Binding a surface of ribosomal protein eS6 with a helical minibinder

The surface covered in this study is a patch of beta strands and adjoining loops on eS6, a small ribosomal subunit protein from Natrialbaceae. It presents a mixture of polar, charged and nonpolar side chains. The binder is a helical protein of 93 residues. Every effect on binding described here, like every structure, is predicted by computation and has not been measured.

Target sequence: MASFTVVVGDPDSGSSYQLEAEDQDANRFIGKSIGEEVDGGAVGLDGYTLEITGGSDDAGRPLNPNVPGANLTEVLMEGRQTGYKPSRDGERRRVTVRGSEVSDAVAQINASIVDRGSADVDELLGEGEDDE

Starting binder sequence: GNDDDDEELEIQLYWYYNNLIGYRDQLQQIVAEQGPSVDVAQAIAYIEQALNNYEQRRQQEDQDNDEEEDEELLEYLRYLFYEAMDYIQALNQ

The predicted pose of the binder on its target:
Amino acid sequence: MASFTVVVGDPDSGSSYQLEAEDQDANRFIGKSIGEEVDGGAVGLDGYTLEITGGSDDAGRPLNPNVPGANLTEVLMEGRQTGYKPSRDGERRRVTVRGSEVSDAVAQINASIVDRGSADVDELLGEGEDDE
Amino acid sequence: GNDDDDEELEIQLYWYYNNLIGYRDQLQQIVAEQGPSVDVAQAIAYIEQALNNYEQRRQQEDQDNDEEEDEELLEYLRYLFYEAMDYIQALNQ
Repeated sequence: MASFTVVVGDPDSGSSYQLEAEDQDANRFIGKSIGEEVDGGAVGLDGYTLEITGGSDDAGRPLNPNVPGANLTEVLMEGRQTGYKPSRDGERRRVTVRGSEVSDAVAQINASIVDRGSADVDELLGEGEDDE
Repeated sequence: GNDDDDEELEIQLYWYYNNLIGYRDQLQQIVAEQGPSVDVAQAIAYIEQALNNYEQRRQQEDQDNDEEEDEELLEYLRYLFYEAMDYIQALNQ
């Protein structure tokens, strides 16, 4: 019983769409990693192809493209720099991240459209008539 | 080469941008479930402004992107990323 929020970016319009994949549709993402493609039908975008670009689990731990597998690990990342000029190289922060492979521990997947279908995204998603 | 620096900066900008979209969605769900709070509403507003700034830069056809402006944007997106990540993780403890 997997469920994902899938945030799909459309590079042509610069817009993003917050979509959902549940059960069988969610299973199309399981086992794939950042950089791999998924059929857009999994989120209602029939005919489109998506590329997984990132994600996070339900505790907010981000998927890291350089970590294989689906397990948690700690990595050193560039930390935030409030008020400093970059004269201080490498403030590093130990961040718990999840591996790049999607599993049922993931809550949100980020994806980008890499091949378009024939129908417009708005038509496939049913937007534009009763939306406010 | 500068080619590697340009690609790395654009990749990092996009990565943080994507994660911030996701974190905004998670924060919006928290508001829907638990009701509004000043801290969450403010975080959402800052994230939305940063997302709009990034999207406006991507829509501009100016190929002379100022590397210093992109680095400043990256620092801000990273700041918001950690603010959102820390908040969400704290809620799950």

Each design is made from the best sequence so far, called the parent sequence, and is compared with it. Edits always refer to binder residues.

1. E83D+Q89N underperforms in silico. Both edits shorten a helix 3 side chain by a methylene while keeping its acid or amide group. Neither the starting binder nor this design can be placed reliably on the target, so contacts cannot explain the difference.

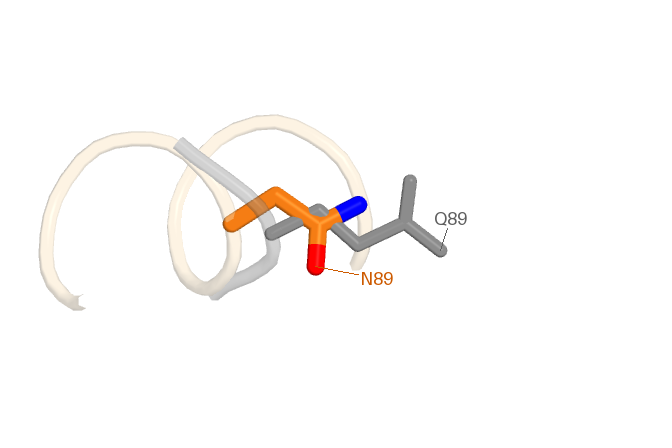
Q89N, with the old binder overlaid on the new pose, the old side chain gray and the new one orange; target residues, blue in close-ups, are too distant to be drawn here. These views use one predicted model apiece and draw its polar contacts as dashes; only those that persist from model to model count as bonds in the text.

2. G22T is predicted to impair binding. It puts a branched side chain on helix 1 where there was only a hydrogen. Crowding is one possible cost, but the binding arrangement is uncertain with either residue, and the glycine stays.

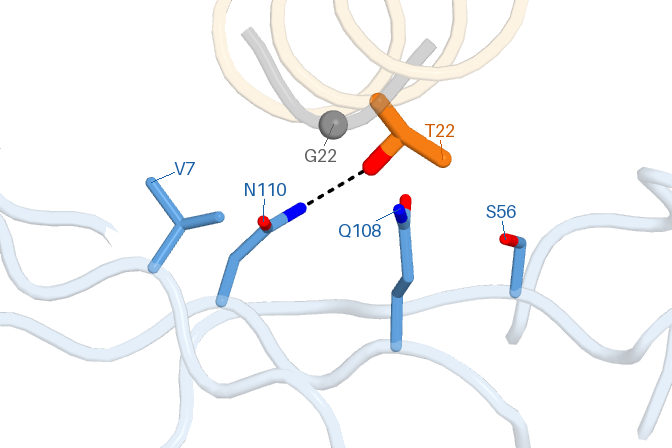
G22T beside target V7, S56, Q108 and N110.

3. With Q26D, the binder underperforms in silico. A neutral amide on helix 1 becomes a shorter, negatively charged side chain. Again there is no dependable model of the complex from which to read a cause.

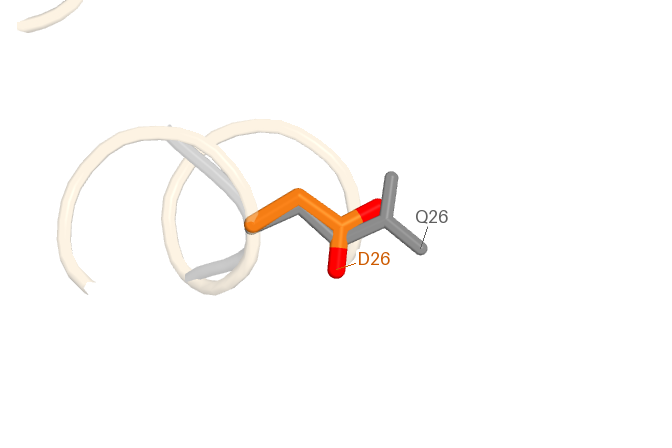
Q26D, with the old binder overlaid on the new pose and no target residue near enough to draw.

4. D25I is predicted to improve binding and enters the parent sequence. The binder now adopts a credible pose, with I25 of helix 1 resting against Q18 and Q108 on the target's strands. Although glutamine is polar, its methylenes and the flat face of its amide can support a nonpolar neighbour. Isoleucine plausibly uses that surface while avoiding the cost of stripping water from a carboxylate.

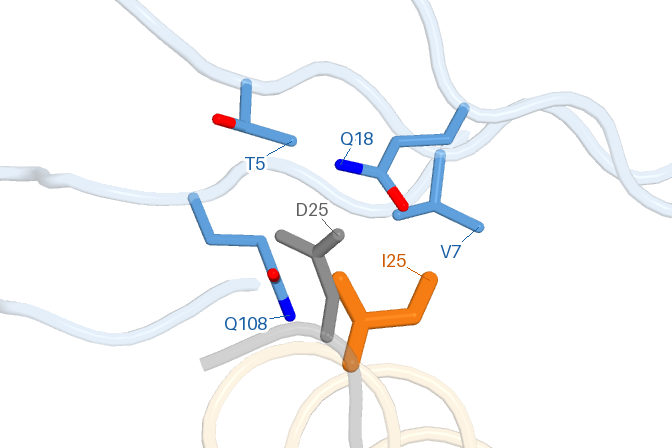
D25I with target T5, V7, Q18 and Q108.

5. E72D leaves predicted binding essentially unchanged. Neither acid at this helix 3 position keeps a consistent contact with the target, which probably explains why the length matters little. The parent sequence retains E72.

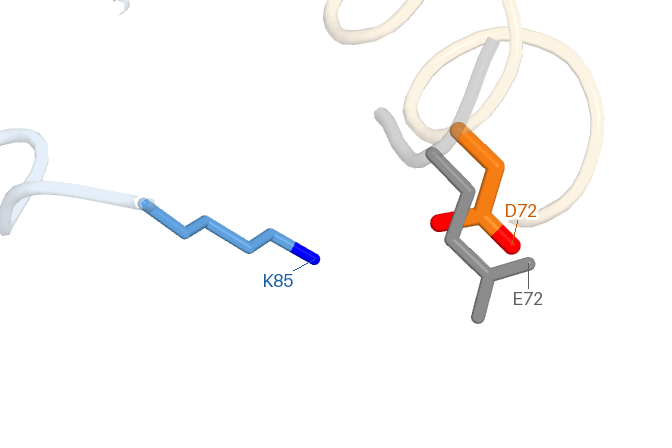
E72D and target K85.

6. With R78K, the modelled interface deteriorates. The binder's arginine, on helix 3, lies against target E78 and G79, whereas lysine only grazes target R80. The disturbance spreads: binder Y79 loses contact with target R80, and binder Y82 loses both its hydrogen bond to the target E78 backbone and its packing against target V95. Since the charge is conserved, arginine's reach or flat guanidinium group appears to be what matters.

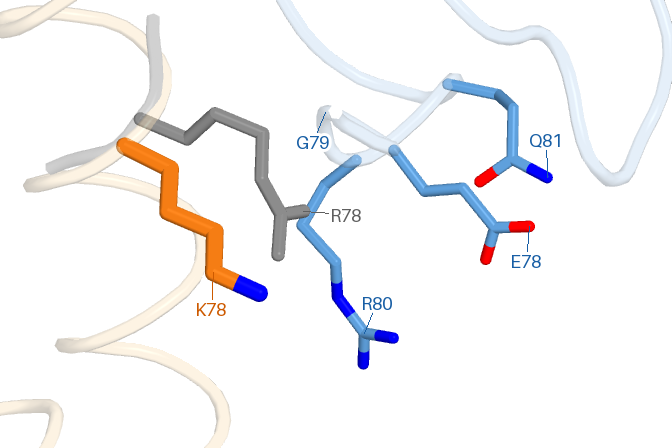
R78K beside target E78, G79, R80 and Q81.

7. N19S+R78K underperforms in silico. On helix 1, N19 brushes target G55, P62 and N110, and the smaller serine keeps only a marginal contact with N110. Binder K78 gives up arginine's packing against target E78 and G79 and finds no lasting partner. R78K is unfavorable alone and could account for the result, leaving the effect of serine unresolved. Neither edit is adopted from this design.

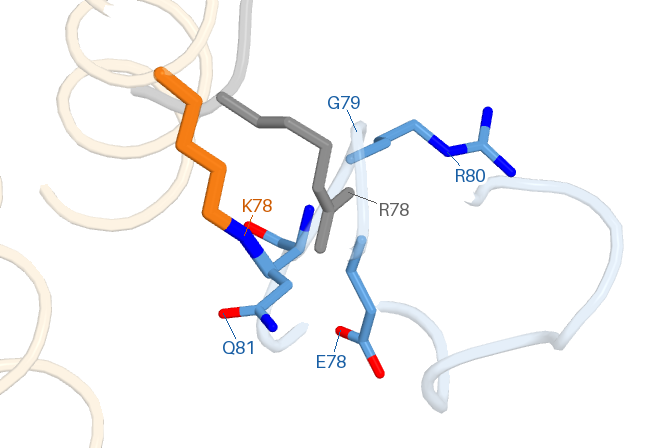
The R78K edit of this pair, with target E78, G79, R80 and Q81.

8. Y82E is predicted to impair binding. The helix 3 tyrosine nestles among target E78, G79, R93 and V95 and hydrogen bonds to the backbone of E78. With glutamate, the binder has no reliable placement. An acid might seem suited to target R93, but it apparently cannot replace a broad ring tipped with a hydroxyl.

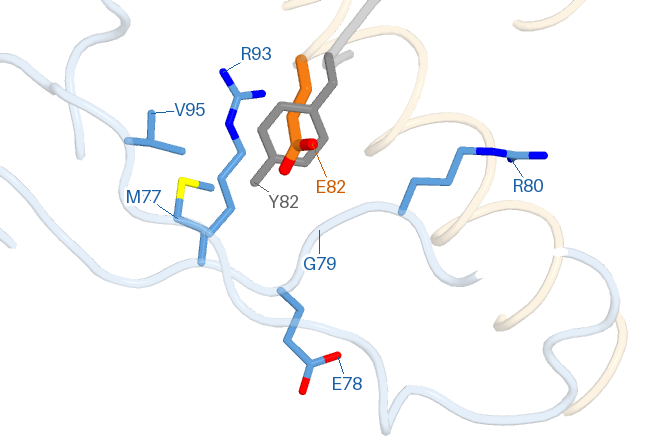
Y82E among target M77, E78, G79, R80, R93 and V95.

9. Y82I also underperforms in silico, and the pose again becomes uncertain. Isoleucine is nonpolar, but it is shorter than tyrosine, branches near the main chain and cannot make the side-chain hydrogen bond to the target E78 backbone. Hydrophobicity alone seems insufficient for this site, and Y82 stays.

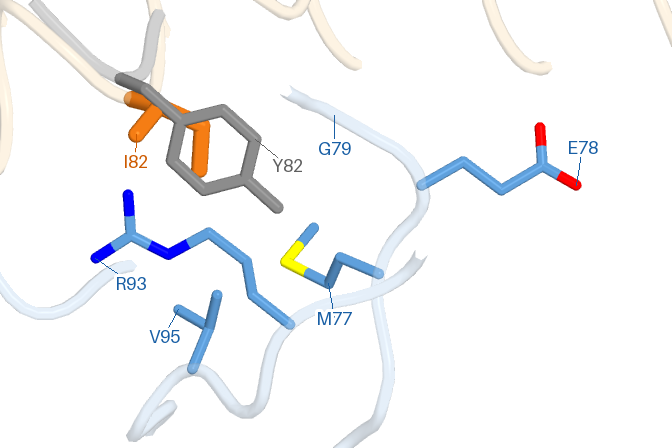
Y82I with target M77, E78, G79, R93 and V95.

10. With Q26L, the modelled interface improves, and the edit joins D25I in the parent sequence. Glutamine hydrogen bonds to target S56 and the backbone of target D57 while leaning on target Q108. Leucine gives up those bonds, keeps the Q108 contact and adds packing against target D58. Hydrogen bonds at an interface often yield little net gain because they replace bonds to water, so leucine's packing and its preference for helices may be worth more here.

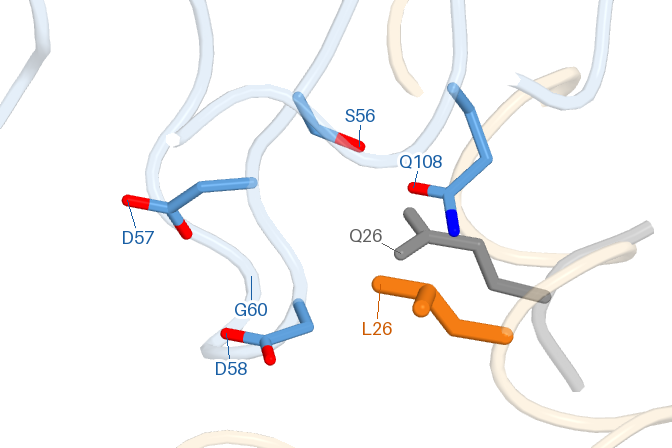
Q26L near target S56, D57, D58, G60 and Q108.

11. N18I is predicted to impair binding severely. The helix 1 asparagine hydrogen bonds to T53 and N110 on the target's strands, and also engages N110 through packing and a backbone hydrogen bond. Isoleucine has no polar side-chain atoms, and the design loses a dependable pose. In contrast to position 26, this site seems to need its amide, perhaps because the bonds fix the alignment of the helix across the strands.

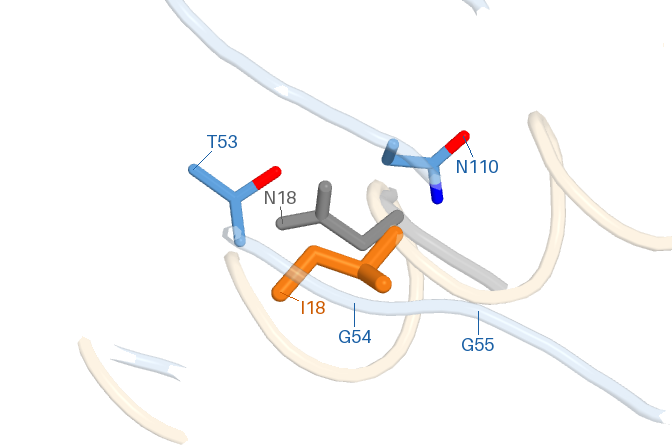
N18I overlaid on the parent sequence's pose, with target T53, G54, G55 and N110.

12. D86W underperforms in silico by a wide margin. The aspartate on helix 3 forms salt bridges with target R80 and R93, whereas the tryptophan design cannot be positioned with confidence. Lost charge pairing, added bulk or both may be responsible.

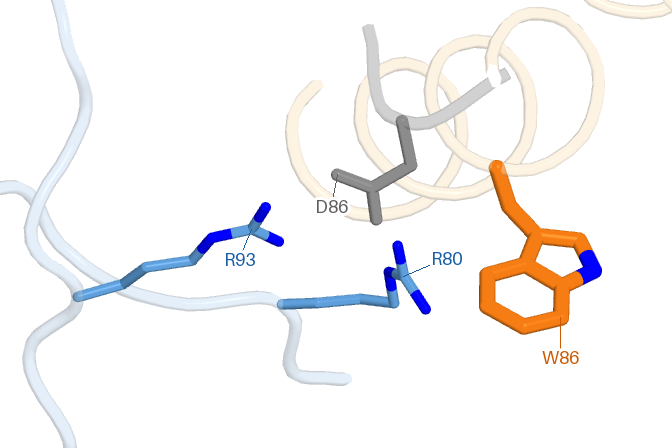
D86W overlaid on the parent sequence's pose, with target R80 and R93.

13. With E75Y+Y82L, the modelled interface deteriorates sharply. On helix 3, E75 only skims target Q81, while Y75 lies against target K85 and P86. Binder L82 keeps only target G79 from the tyrosine's broad footprint and loses the hydrogen bond. Binder I25, L26 and R78 also part from target Q108, D58 and G79, respectively. The earlier edits at position 82 make leucine a likely contributor, but the two changes are not separated.

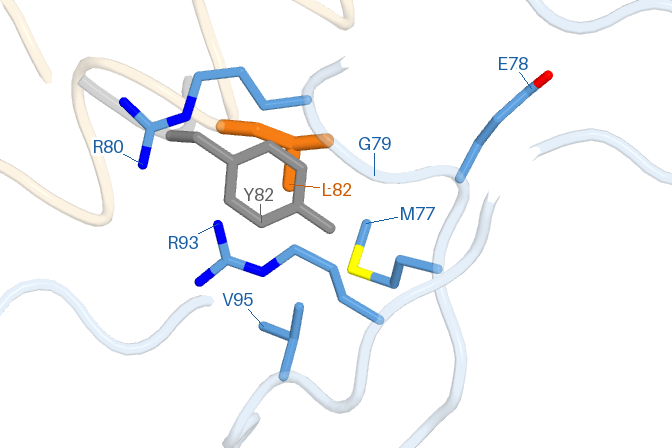
The Y82L edit of this pair, with target M77, E78, G79, R80, R93 and V95.

14. Y23N is predicted to impair binding. This helix 1 tyrosine covers target G60 and hydrogen bonds to its backbone, while asparagine scarcely reaches it. On helix 3, binder M85 moves from target V95 to G60, and binder F81 and N92 lose target M77 and A59, respectively. Glycine leaves a loop's backbone accessible, and a long aromatic side chain seems better able to exploit it than a short amide.

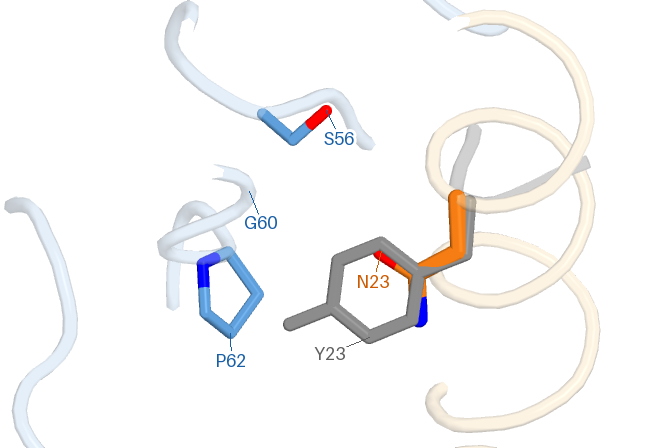
Y23N beside target S56, G60 and P62.

15. N19S+E75D strongly outperforms the parent sequence in silico, and both edits are carried forward. Serine settles against target P62, replacing asparagine's glancing contacts. Aspartate forms a salt bridge with target R80, where glutamate merely brushed target Q81. Elsewhere, binder W15 gains a hydrogen bond to the target L63 backbone, binder L26 reaches target A59 as binder N92 leaves it, and binder F81 shifts from target M77 to V95. A closer fit of helix 1 and better charge pairing on helix 3 may both contribute, since neither edit is tested alone.

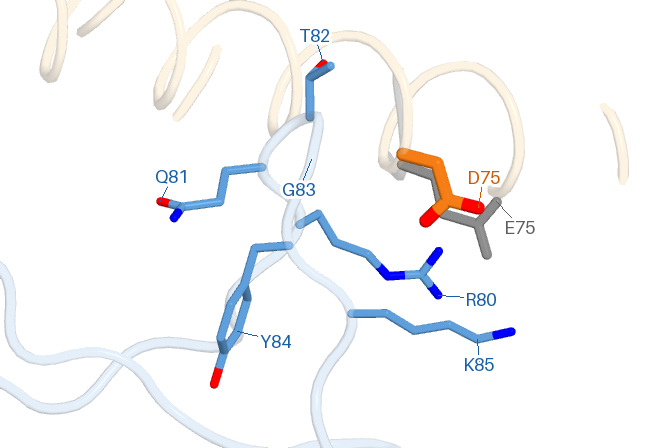
The E75D edit of this pair, with target R80, Q81, T82, G83, Y84 and K85.

16. R58V performs about as well as the parent sequence in silico and is not adopted. The position lies on helix 2, and neither residue engages the target consistently. That probably explains the tolerance for so large a change in charge and shape.

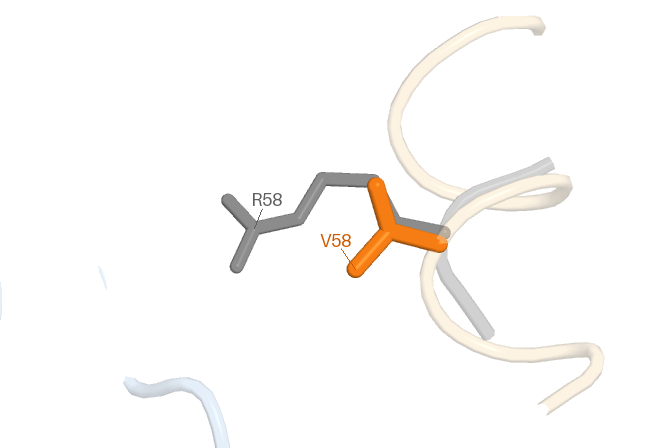
R58V, with no target residue near enough to draw.

17. With Y82F, the modelled interface deteriorates. Phenylalanine preserves packing against target E78, G79, R93 and V95, but loses the hydrogen bond to the E78 backbone and the contact with target R80. Because the edit removes only the hydroxyl, it gives the clearest evidence that this group contributes something beyond the ring.

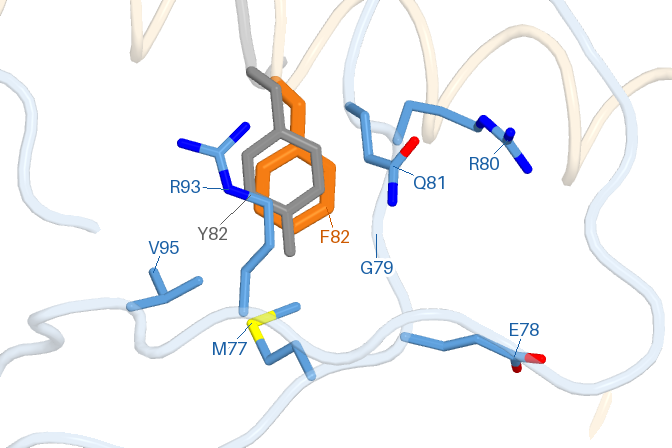
Y82F among target M77, E78, G79, R80, Q81, R93 and V95.

18. Y14H is predicted to impair binding greatly. Tyrosine on helix 1 rests against target T53, whereas histidine meets target G9 in a shifted pose. Binder N18 gains a hydrogen bond to target S16, and binder G22 and L26 gain contacts with target Q108. Binder W15, however, loses its hold on target P62, L63 and P65. The larger ring may help keep the helix where W15 can reach that loop, and the new contacts apparently do not compensate.

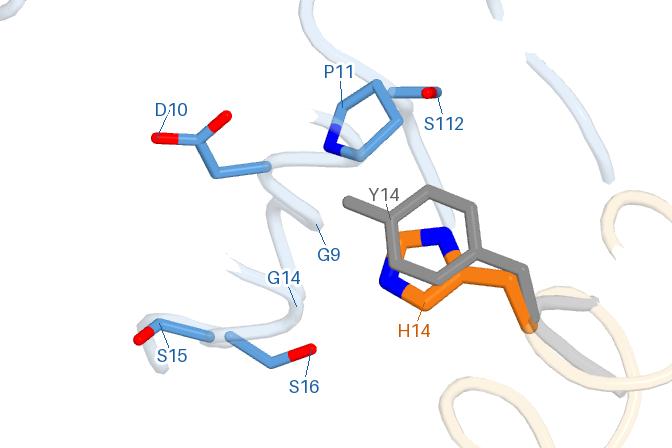
Y14H, with the old binder overlaid on the new pose, near target G9, D10, P11, G14, S15, S16 and S112.

19. W15Y+N18I underperforms heavily in silico. The helix 1 tryptophan spans target P62, P65 and M77 and hydrogen bonds to the target L63 backbone, while tyrosine only grazes L63. Binder I18 still touches target N110 but lacks asparagine's hydrogen bonds. As the pose shifts, binder Y14, Y16 and I21 lose their packing against target T53, M77 and N110, respectively, although new hydrogen bonds form elsewhere. N18I alone is already very unfavorable in an earlier parent sequence, so the cost of W15Y cannot be assigned.

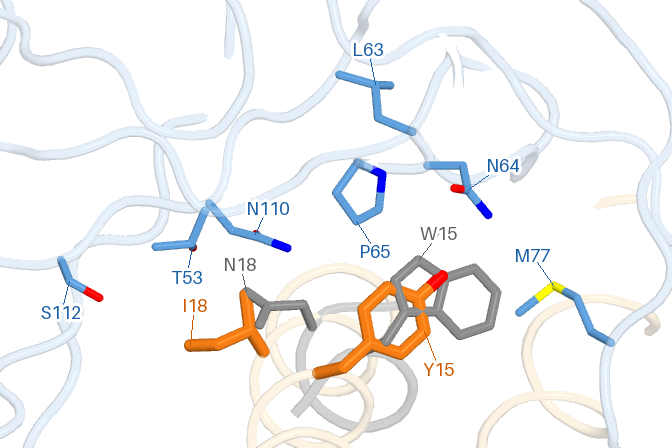
W15Y+N18I with target T53, L63, N64, P65, M77, N110 and S112.

The best design overall is design 15, which carries N19S+D25I+Q26L+E75D. It far outperforms the starting binder in silico, and its interface is predicted with confidence.

Final binder sequence: GNDDDDEELEIQLYWYYNSLIGYRILLQQIVAEQGPSVDVAQAIAYIEQALNNYEQRRQQEDQDNDEEEDEELLDYLRYLFYEAMDYIQALNQ

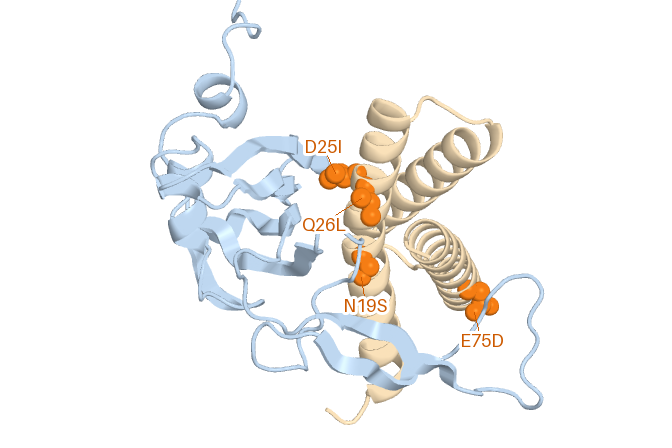
The whole final complex, with the target pale blue, the binder pale orange and the side chains that differ from the start as orange spheres.

Against this target, the predictions favor an interface carried by helices 1 and 3. On helix 1, they favor tyrosine at position 14 against target T53, asparagine at 18 bonding to target T53 and N110, and tyrosine at 23 reaching the target G60 backbone. Positions 25 and 26 do best with aliphatic side chains: isoleucine against target Q18 and Q108, and leucine against target D58 and A59. Tryptophan at 15 and a small serine at 19 fit around target P62, although neither is tested by an isolated edit.

On helix 3, the predictions favor arginine at 78, paired with target E78, and tyrosine at 82, with its ring against target G79, R93 and V95 and its hydroxyl bonded to the target backbone. Aspartates at 75 and 86 complement target R80 and R93, with the evidence for position 75 coming from a paired edit. Binder F81 and M85 add nonpolar packing around target V95.

The models argue against shrinking the tyrosines at 14 and 23, replacing the one at 82 even with phenylalanine, substituting lysine at 78, or putting large nonpolar residues in place of binder N18 and D86. Threonine at 22 and aspartate at 26 are also disfavored, on the weaker evidence of uncertain poses. Nonpolar side chains are predicted to help at particular sites, provided the well-placed hydrogen bonds and charge pairs around them are preserved.